# Mutating a minibinder against a Streptomyces DUF5133 protein

The target is a DUF5133 domain-containing protein from Streptomyces.

Target sequence: MVTPLPHVLRALLARHAEACARRLEGDTTASRRALDDAGYTLCVTTGTRSVEEALARADVLLAAARGRHSEGPSPALTSPAAGGGRPAGCPGAGRP

Starting binder: MSPEEAKRLRRILIRSLRILLRAAKEGDGDPELVRQAVETVARAAKHFPEEVAENPELRRALLQ

In silico complex, binder last:
């Protein structure tokens, strides 16, 4: 498993936040697609199955990065990505 | 969109912004991404100002 770089993760969070704002401002095909794409990218990058999980993991990873500059490097969180269970969809699999 | 979906998106948006702004408060954030986050807070405040005001991190970002 690859731990994403903090600045990459922050850029993805910023893109996702903007997509959420656009979706809330206007219910259009374009805003729906932008939100789905940003959410999917967050999930893939954090190795999670939902945006809520992706945000929780991102928060943990960024907090750990802040602590590392005082203590020296530690292994990132171990998050097994290999699961034999069914994927609970990322945002693009939601019901109409 | 449904009111429940809108509530979920607002929660998610606020959480994303809080994570980004916390990094800036600690001096660890990319300044351009922080500016983008602040702009997104301003957009959110136009549509749901009470929810933004309830979050100190977001409220402080608007004062910048």
């Amino acid at each position: 498993m690859v731990t994403p770089l903090p600045h990459v993760l922050r850029a993805l969070l910023a893109r996702h936040a903007e997509a959420c704002a656009r979706r809330l401002e206007g219910d259009t095909t374009a805003s729906r697609r932008a939100l789905d794409d940003a959410g999917y990218t967050l999930c893939v990058t954090t190795g999670t199955r939902s945006v809520e999980e992706a945000l929780a993991r991102a928060d943990v990873l960024l907090a750990a990065a802040r602590g590392r500059h005082s203590e020296g490097p530690s292994p990132a969180l171990t998050s097994p990505a290999a699961g034999g269970g069914r994927p609970a969809g990322c945002p693009g699999a939601g019901r109409p | 969109m449904s009111p429940e979906e809108a509530k979920r998106l607002r929660r998610i948006l606020i959480r994303s912004l809080r994570i980004l702004l916390r990094a800036a408060k600690e001096g660890d954030g990319d300044p351009e991404l922080v500016r983008q986050a602040v702009e997104t807070v301003a957009r959110a405040a136009k549509h749901f100002p009470e929810e933004v005001a309830e979050n100190p991190e977001l409220r402080r970002a608007l004062l910048q």

Every structure here is computed, and every binding outcome is inferred from those predictions rather than measured.

1. Q: What is the expected affinity change for the R43D variant?

A: A predicted decrease. Arg43, on the binder's second helix, forms salt bridges with the target's Glu18 and Glu25, though it also lies near the target's positive Arg22. Aspartate loses both bridges and puts a negative charge beside Glu25, a repulsion that probably contributes to the decline. The binder's Asp28 also loses its backbone hydrogen bond to the target's Arg10. The starting design remains the current lead.

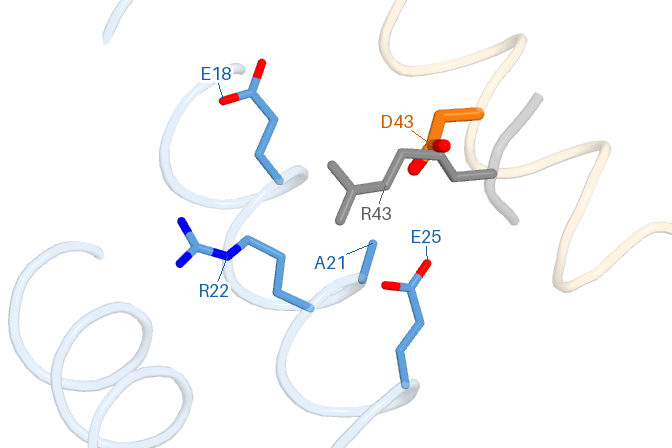
R43D near the target's Glu18, Ala21, Arg22 and Glu25, with the old side chain in gray, the new one in orange and target residues in blue. Here and below, any dashes link polar atoms that lie close in one sampled model; the text goes by what most predictions agree on, which may be fewer bonds.

2. Q: Is R43L expected to be affinity-enhancing or affinity-reducing?

A: Expected to be neither. Leucine also gives up the salt bridges, but it rests against the target's Ala21 and carries no charge to oppose Glu25 or Arg22. The bridges therefore look replaceable, which suggests that aspartate's negative charge was the larger problem. The current lead keeps Arg43.

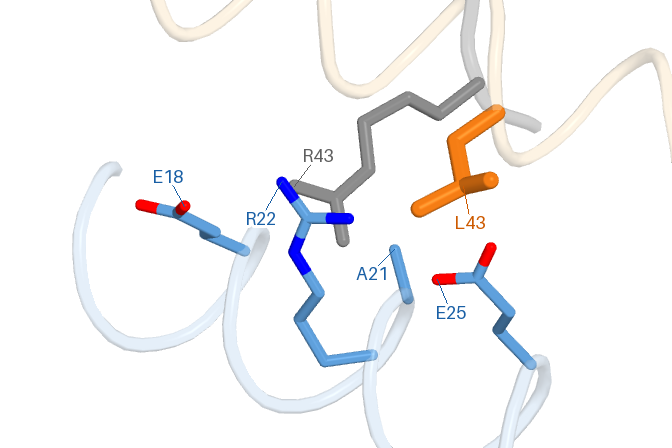
R43L with the target's Glu18, Ala21, Arg22 and Glu25.

3. Q: Does L9F affect how the binder is predicted to bind the target?

A: It doesn't appear to. Leu9, on the binder's first helix, lies against the target's Arg23, Leu24 and Leu35. The larger phenylalanine keeps these contacts and reaches Cys20 too. Nearby contacts shuffle, with the binder's His47 gaining the target's Leu24 and the binder's Arg10 losing it, so gains and losses may cancel. The mutation is not carried forward here.

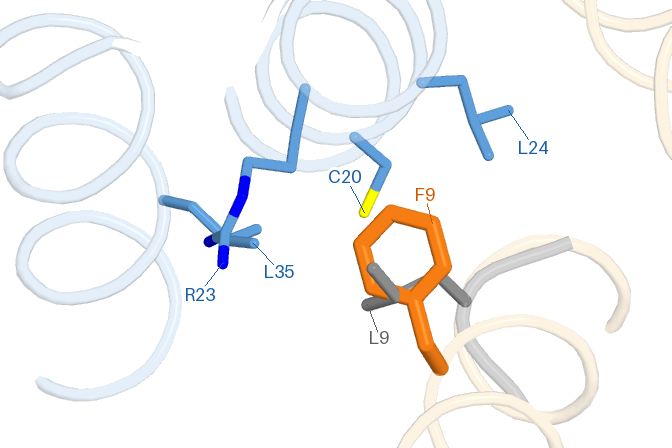
L9F among the target's Cys20, Arg23, Leu24 and Leu35.

4. Q: Is the binder predicted to bind the target better with E26S?

A: No, about the same. The binder's Glu26, late in the first helix, leans against the target's Arg66, and the shorter, neutral serine still touches it. Glutamate is a natural partner for arginine, but its charge seems to add little in this design. Glu26 stays.

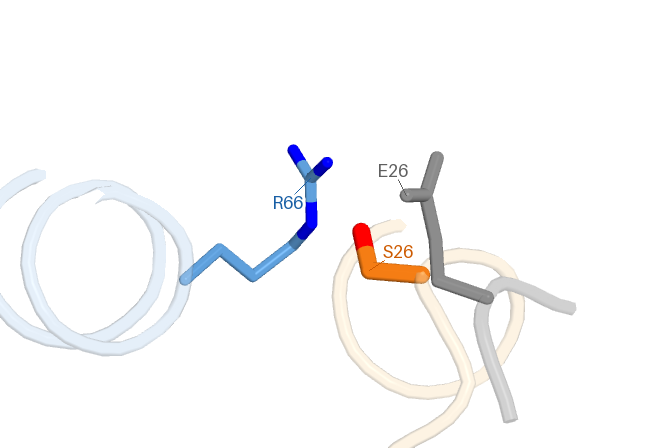
E26S beside the target's Arg66.

5. Q: What affinity change is expected from S16N?

A: A predicted increase. Ser16, midway along the binder's first helix, hydrogen-bonds to the target's His16. Asparagine instead bonds to the backbone of the target's Leu13 and fits against the target's Leu13, Ala17 and Leu55. Its longer side chain plausibly fills the space better while still finding a partner for its polar amide. The binder's Ile12 also picks up the target's Glu52, although the binder's Leu17 and Ile19 lose some contact. This variant becomes the current lead.

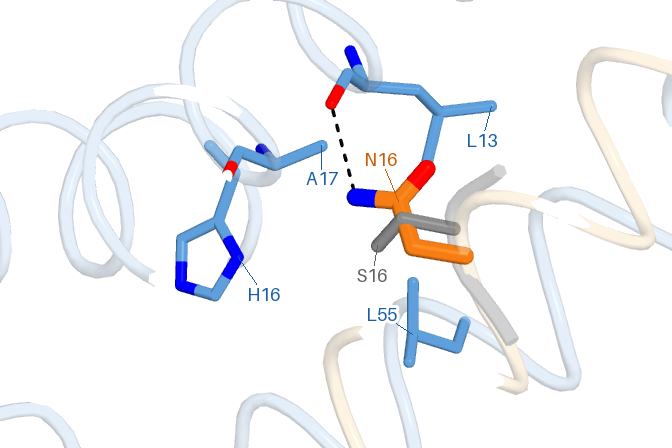
S16N with the target's Leu13, His16, Ala17 and Leu55.

6. Q: Should we expect L17K to enhance affinity or reduce it?

A: It is expected to reduce it sharply. In the current lead, the binder's Leu17 on the first helix only grazes the target's Ala17, yet with lysine there the complex can no longer be modelled with confidence. So slight a contact does not explain the result. One possibility is that leucine's hydrophobic bulk supports the binder's own structure, a job that a flexible, charged side chain would do poorly. Leu17 is retained.

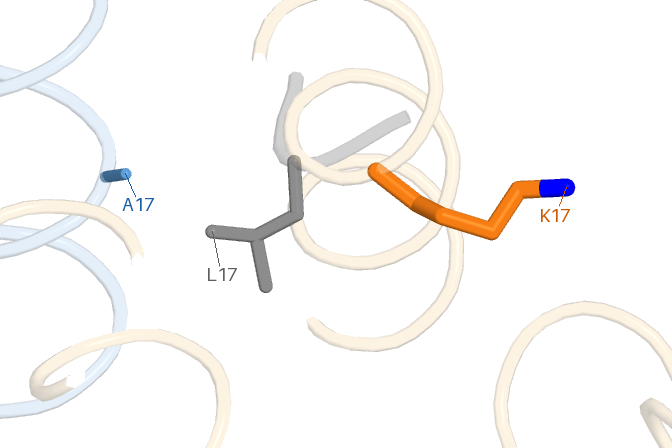
L17K, laid onto the pose of the current lead, near the target's Ala17.

7. Q: Does L13I make a difference to predicted binding?

A: It seems to: modelled binding weakens. The binder's Leu13, on the first helix, sits against the target's Ala17, Cys20 and Ala21, and isoleucine touches the same residues, so these contacts offer no clear explanation. Isoleucine branches closer to the backbone, which may suit the helix or this patch of small side chains less well. The binder's Gln36 also loses a hydrogen bond to the backbone of the target's Ala14. The current lead keeps leucine.

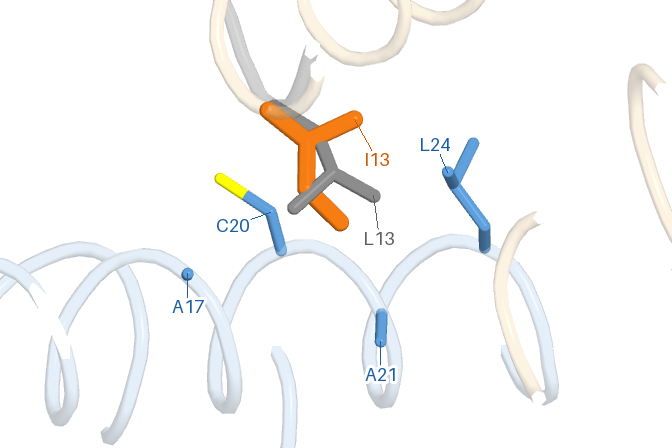
L13I with the target's Ala17, Cys20, Ala21 and Leu24.

8. Q: Does the modelled binder bind the target better with A6I?

A: No, about the same. Ala6, early in the binder's first helix, only brushes the target's Leu24, and isoleucine does no more despite its size. Extra hydrophobic bulk seems to achieve little at this fringe of the interface. The current lead is unchanged.

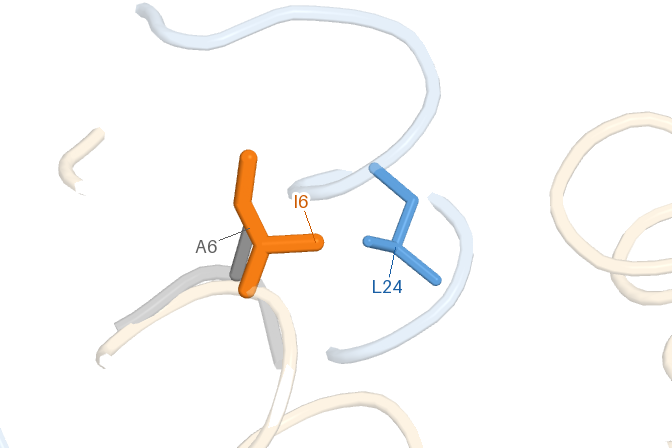
A6I near the target's Leu24.

9. Q: What is the expected affinity change for the R8L variant?

A: None to speak of in the prediction. Arg8, on the binder's first helix, makes a salt bridge with the target's Glu52. Leucine cannot pair with that charge and hardly reaches the residue. The bridge apparently contributes little, as often happens when water competes for both charges. Arg8 is left in place.

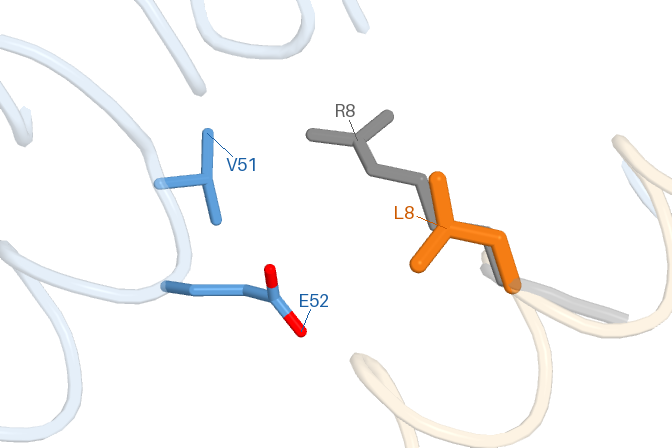
R8L beside the target's Val51 and Glu52.

10. Q: Is L17A expected to be affinity-enhancing or affinity-reducing?

A: Expected to be strongly reducing. The binder's Leu17 has only a glancing contact with the target's Ala17, and alanine makes no consistent contact at all. Alanine is uncharged and favors helices, so lysine's charge cannot be the whole story at this position. Both mutations remove a bulky hydrophobic side chain, which supports the inference that Leu17 helps hold the binder's helices in their binding arrangement. It stays in the current lead.

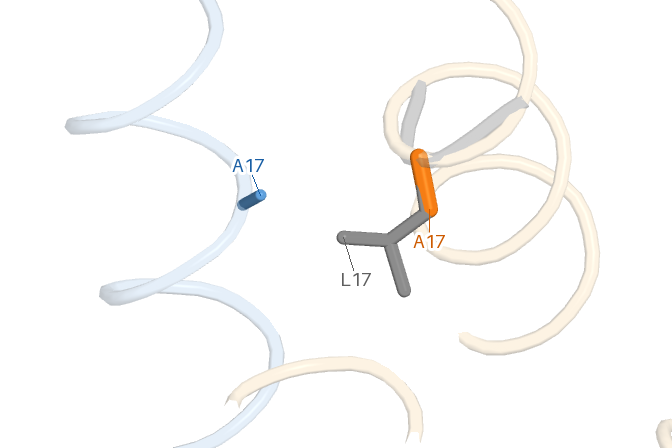
L17A near the target's Ala17.

11. Q: Does L9Y affect predicted binding to the target?

A: It doesn't appear to. The binder's Leu9 contacts the target's Arg23, Leu24 and Leu35. Tyrosine keeps Leu35 and gains Cys20, but lets go of Arg23 and Leu24, and its hydroxyl makes no hydrogen bond to the target. The site seems to accept the ring with an exchange of contacts and no net benefit. Tyrosine is not adopted.

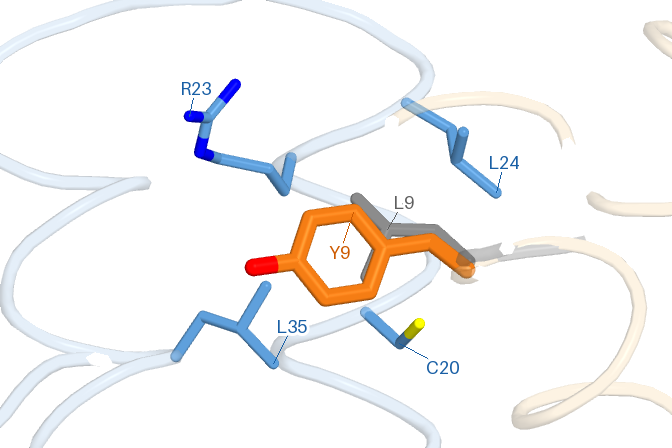
L9Y among the target's Cys20, Arg23, Leu24 and Leu35.

12. Q: Is binding predicted to be better with R43F?

A: No, about the same. Phenylalanine trades the salt bridges between the binder's Arg43 and the target's Glu18 and Glu25 for packing against the target's Ala21, Leu24 and Glu25. Elsewhere on the binder, Gln36 gains a hydrogen bond to Glu18 and His47 loses touch with Glu25. As with leucine, nonpolar contact appears to stand in for charge pairing. The current lead keeps arginine.

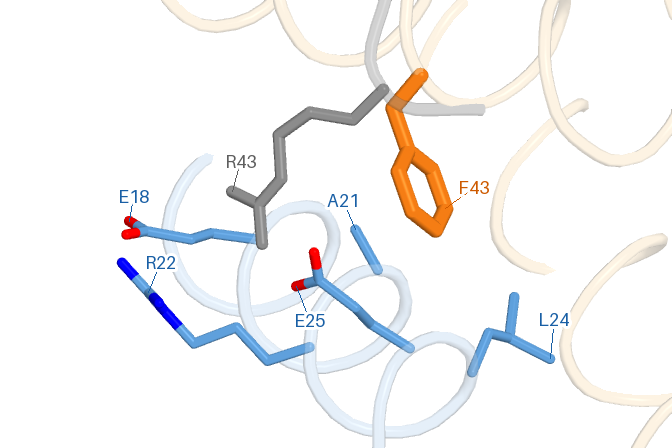
R43F with the target's Glu18, Ala21, Arg22, Leu24 and Glu25.

13. Q: How is affinity expected to change with L9V?

A: By very little in the prediction. Replacing the binder's Leu9 with the smaller valine preserves contact with the target's Leu24 and Leu35, adds Cys20 and drops Arg23. The binder's Ile12 also slips off the target's Leu55. The largely hydrophobic patch around position 9 seems to tolerate a range of side-chain sizes. Valine is not carried forward.

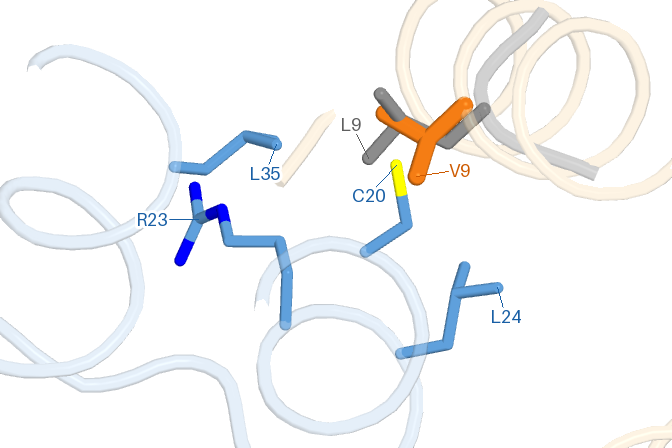
L9V among the target's Cys20, Arg23, Leu24 and Leu35.

14. Q: Would D28G be expected to raise affinity or lower it?

A: Neither is expected. Asp28, in the loop between the binder's first and second helices, touches the target's Arg10 and hydrogen-bonds to it through the backbone. Glycine loses the packing but keeps the bond, which needs no side chain. That may be why the removal is tolerated. Asp28 remains.

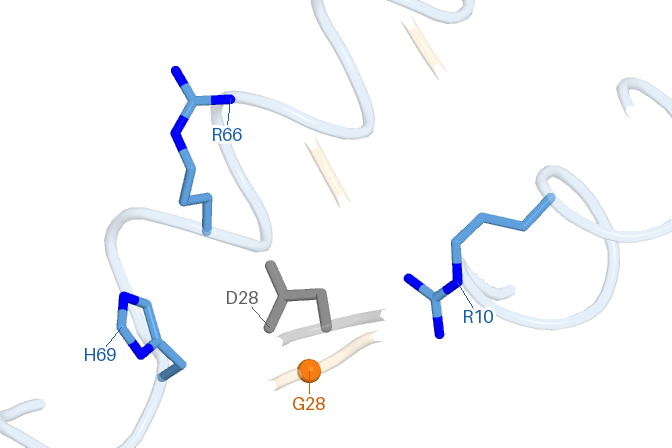
D28G with the target's Arg10, Arg66 and His69.

15. Q: Does L9F affect predicted binding when it is made in the current lead, which carries S16N?

A: It seems to: modelled binding improves. Phenylalanine again keeps the binder's contacts from position 9 to the target's Arg23, Leu24 and Leu35, and adds Cys20. The binder's Arg43 gains the target's Ala21 and its His47 gains Leu24, while its Met1 and Arg10 lose Leu24, and Met1 loses a backbone hydrogen bond to the target's Asp27. Unlike tyrosine or valine, phenylalanine covers the whole patch. It did so in the starting design too, without benefit, so its own contacts don't explain the difference. Asn16 may seat the helix so that the ring fits better. This variant becomes the current lead.

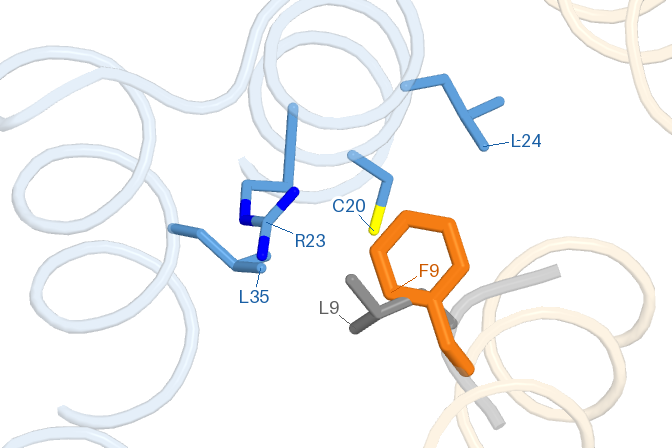
L9F with the target's Cys20, Arg23, Leu24 and Leu35.

16. Q: Is the binder expected to bind better with R15H?

A: No, about the same. Arg15, on the binder's first helix, lies across the target's Leu55 and Ala56 without forming a salt bridge. The shorter histidine keeps only Leu55, suggesting that neither the full positive charge nor the reach to Ala56 matters much. Arg15 is kept.

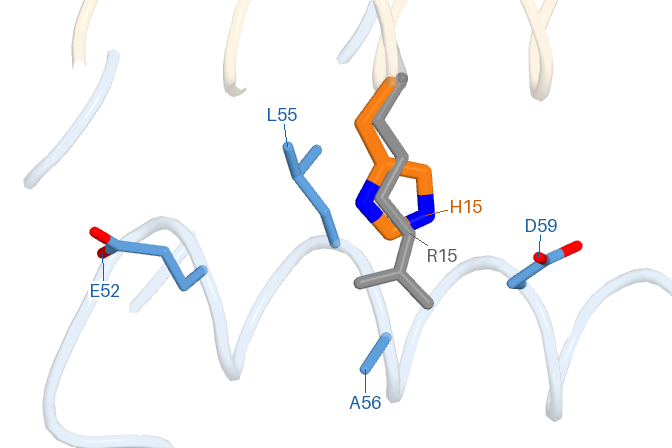
R15H with the target's Glu52, Leu55, Ala56 and Asp59.

The best design overall carries S16N and L9F. It is predicted to bind far better than the starting design, and its interface is modelled with confidence.

Final binder: MSPEEAKRFRRILIRNLRILLRAAKEGDGDPELVRQAVETVARAAKHFPEEVAENPELRRALLQ

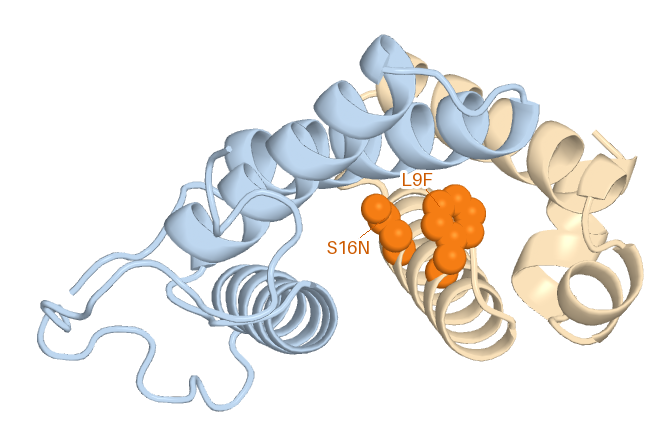
The whole final complex, with the target in pale blue, the binder in pale orange and the mutated side chains, Phe9 and Asn16, as orange spheres.

So what does this target want from a binder? The predictions favor a closely fitted first helix. At binder position 16, they favor asparagine, which combines packing with a hydrogen bond to the backbone of the target's Leu13. Alongside it, they favor phenylalanine at position 9, covering the target's Cys20, Arg23, Leu24 and Leu35. Leucine is preferred over isoleucine at position 13, against the target's Ala17 and Cys20, and leucine is strongly preferred at position 17, perhaps for the binder's own fold. The binder's Ile12, Ile19, Leu20, Leu33, Thr40 and Phe48 supply further packing, and its Arg22 pairs with the target's Asp59, though none of these was varied.

The predictions are more permissive at binder positions 6, 8, 15, 26 and 28, and position 43 accepts arginine, leucine or phenylalanine. They argue against a negative charge at position 43, beside the target's Glu25, and above all against a small or charged side chain in place of the binder's Leu17.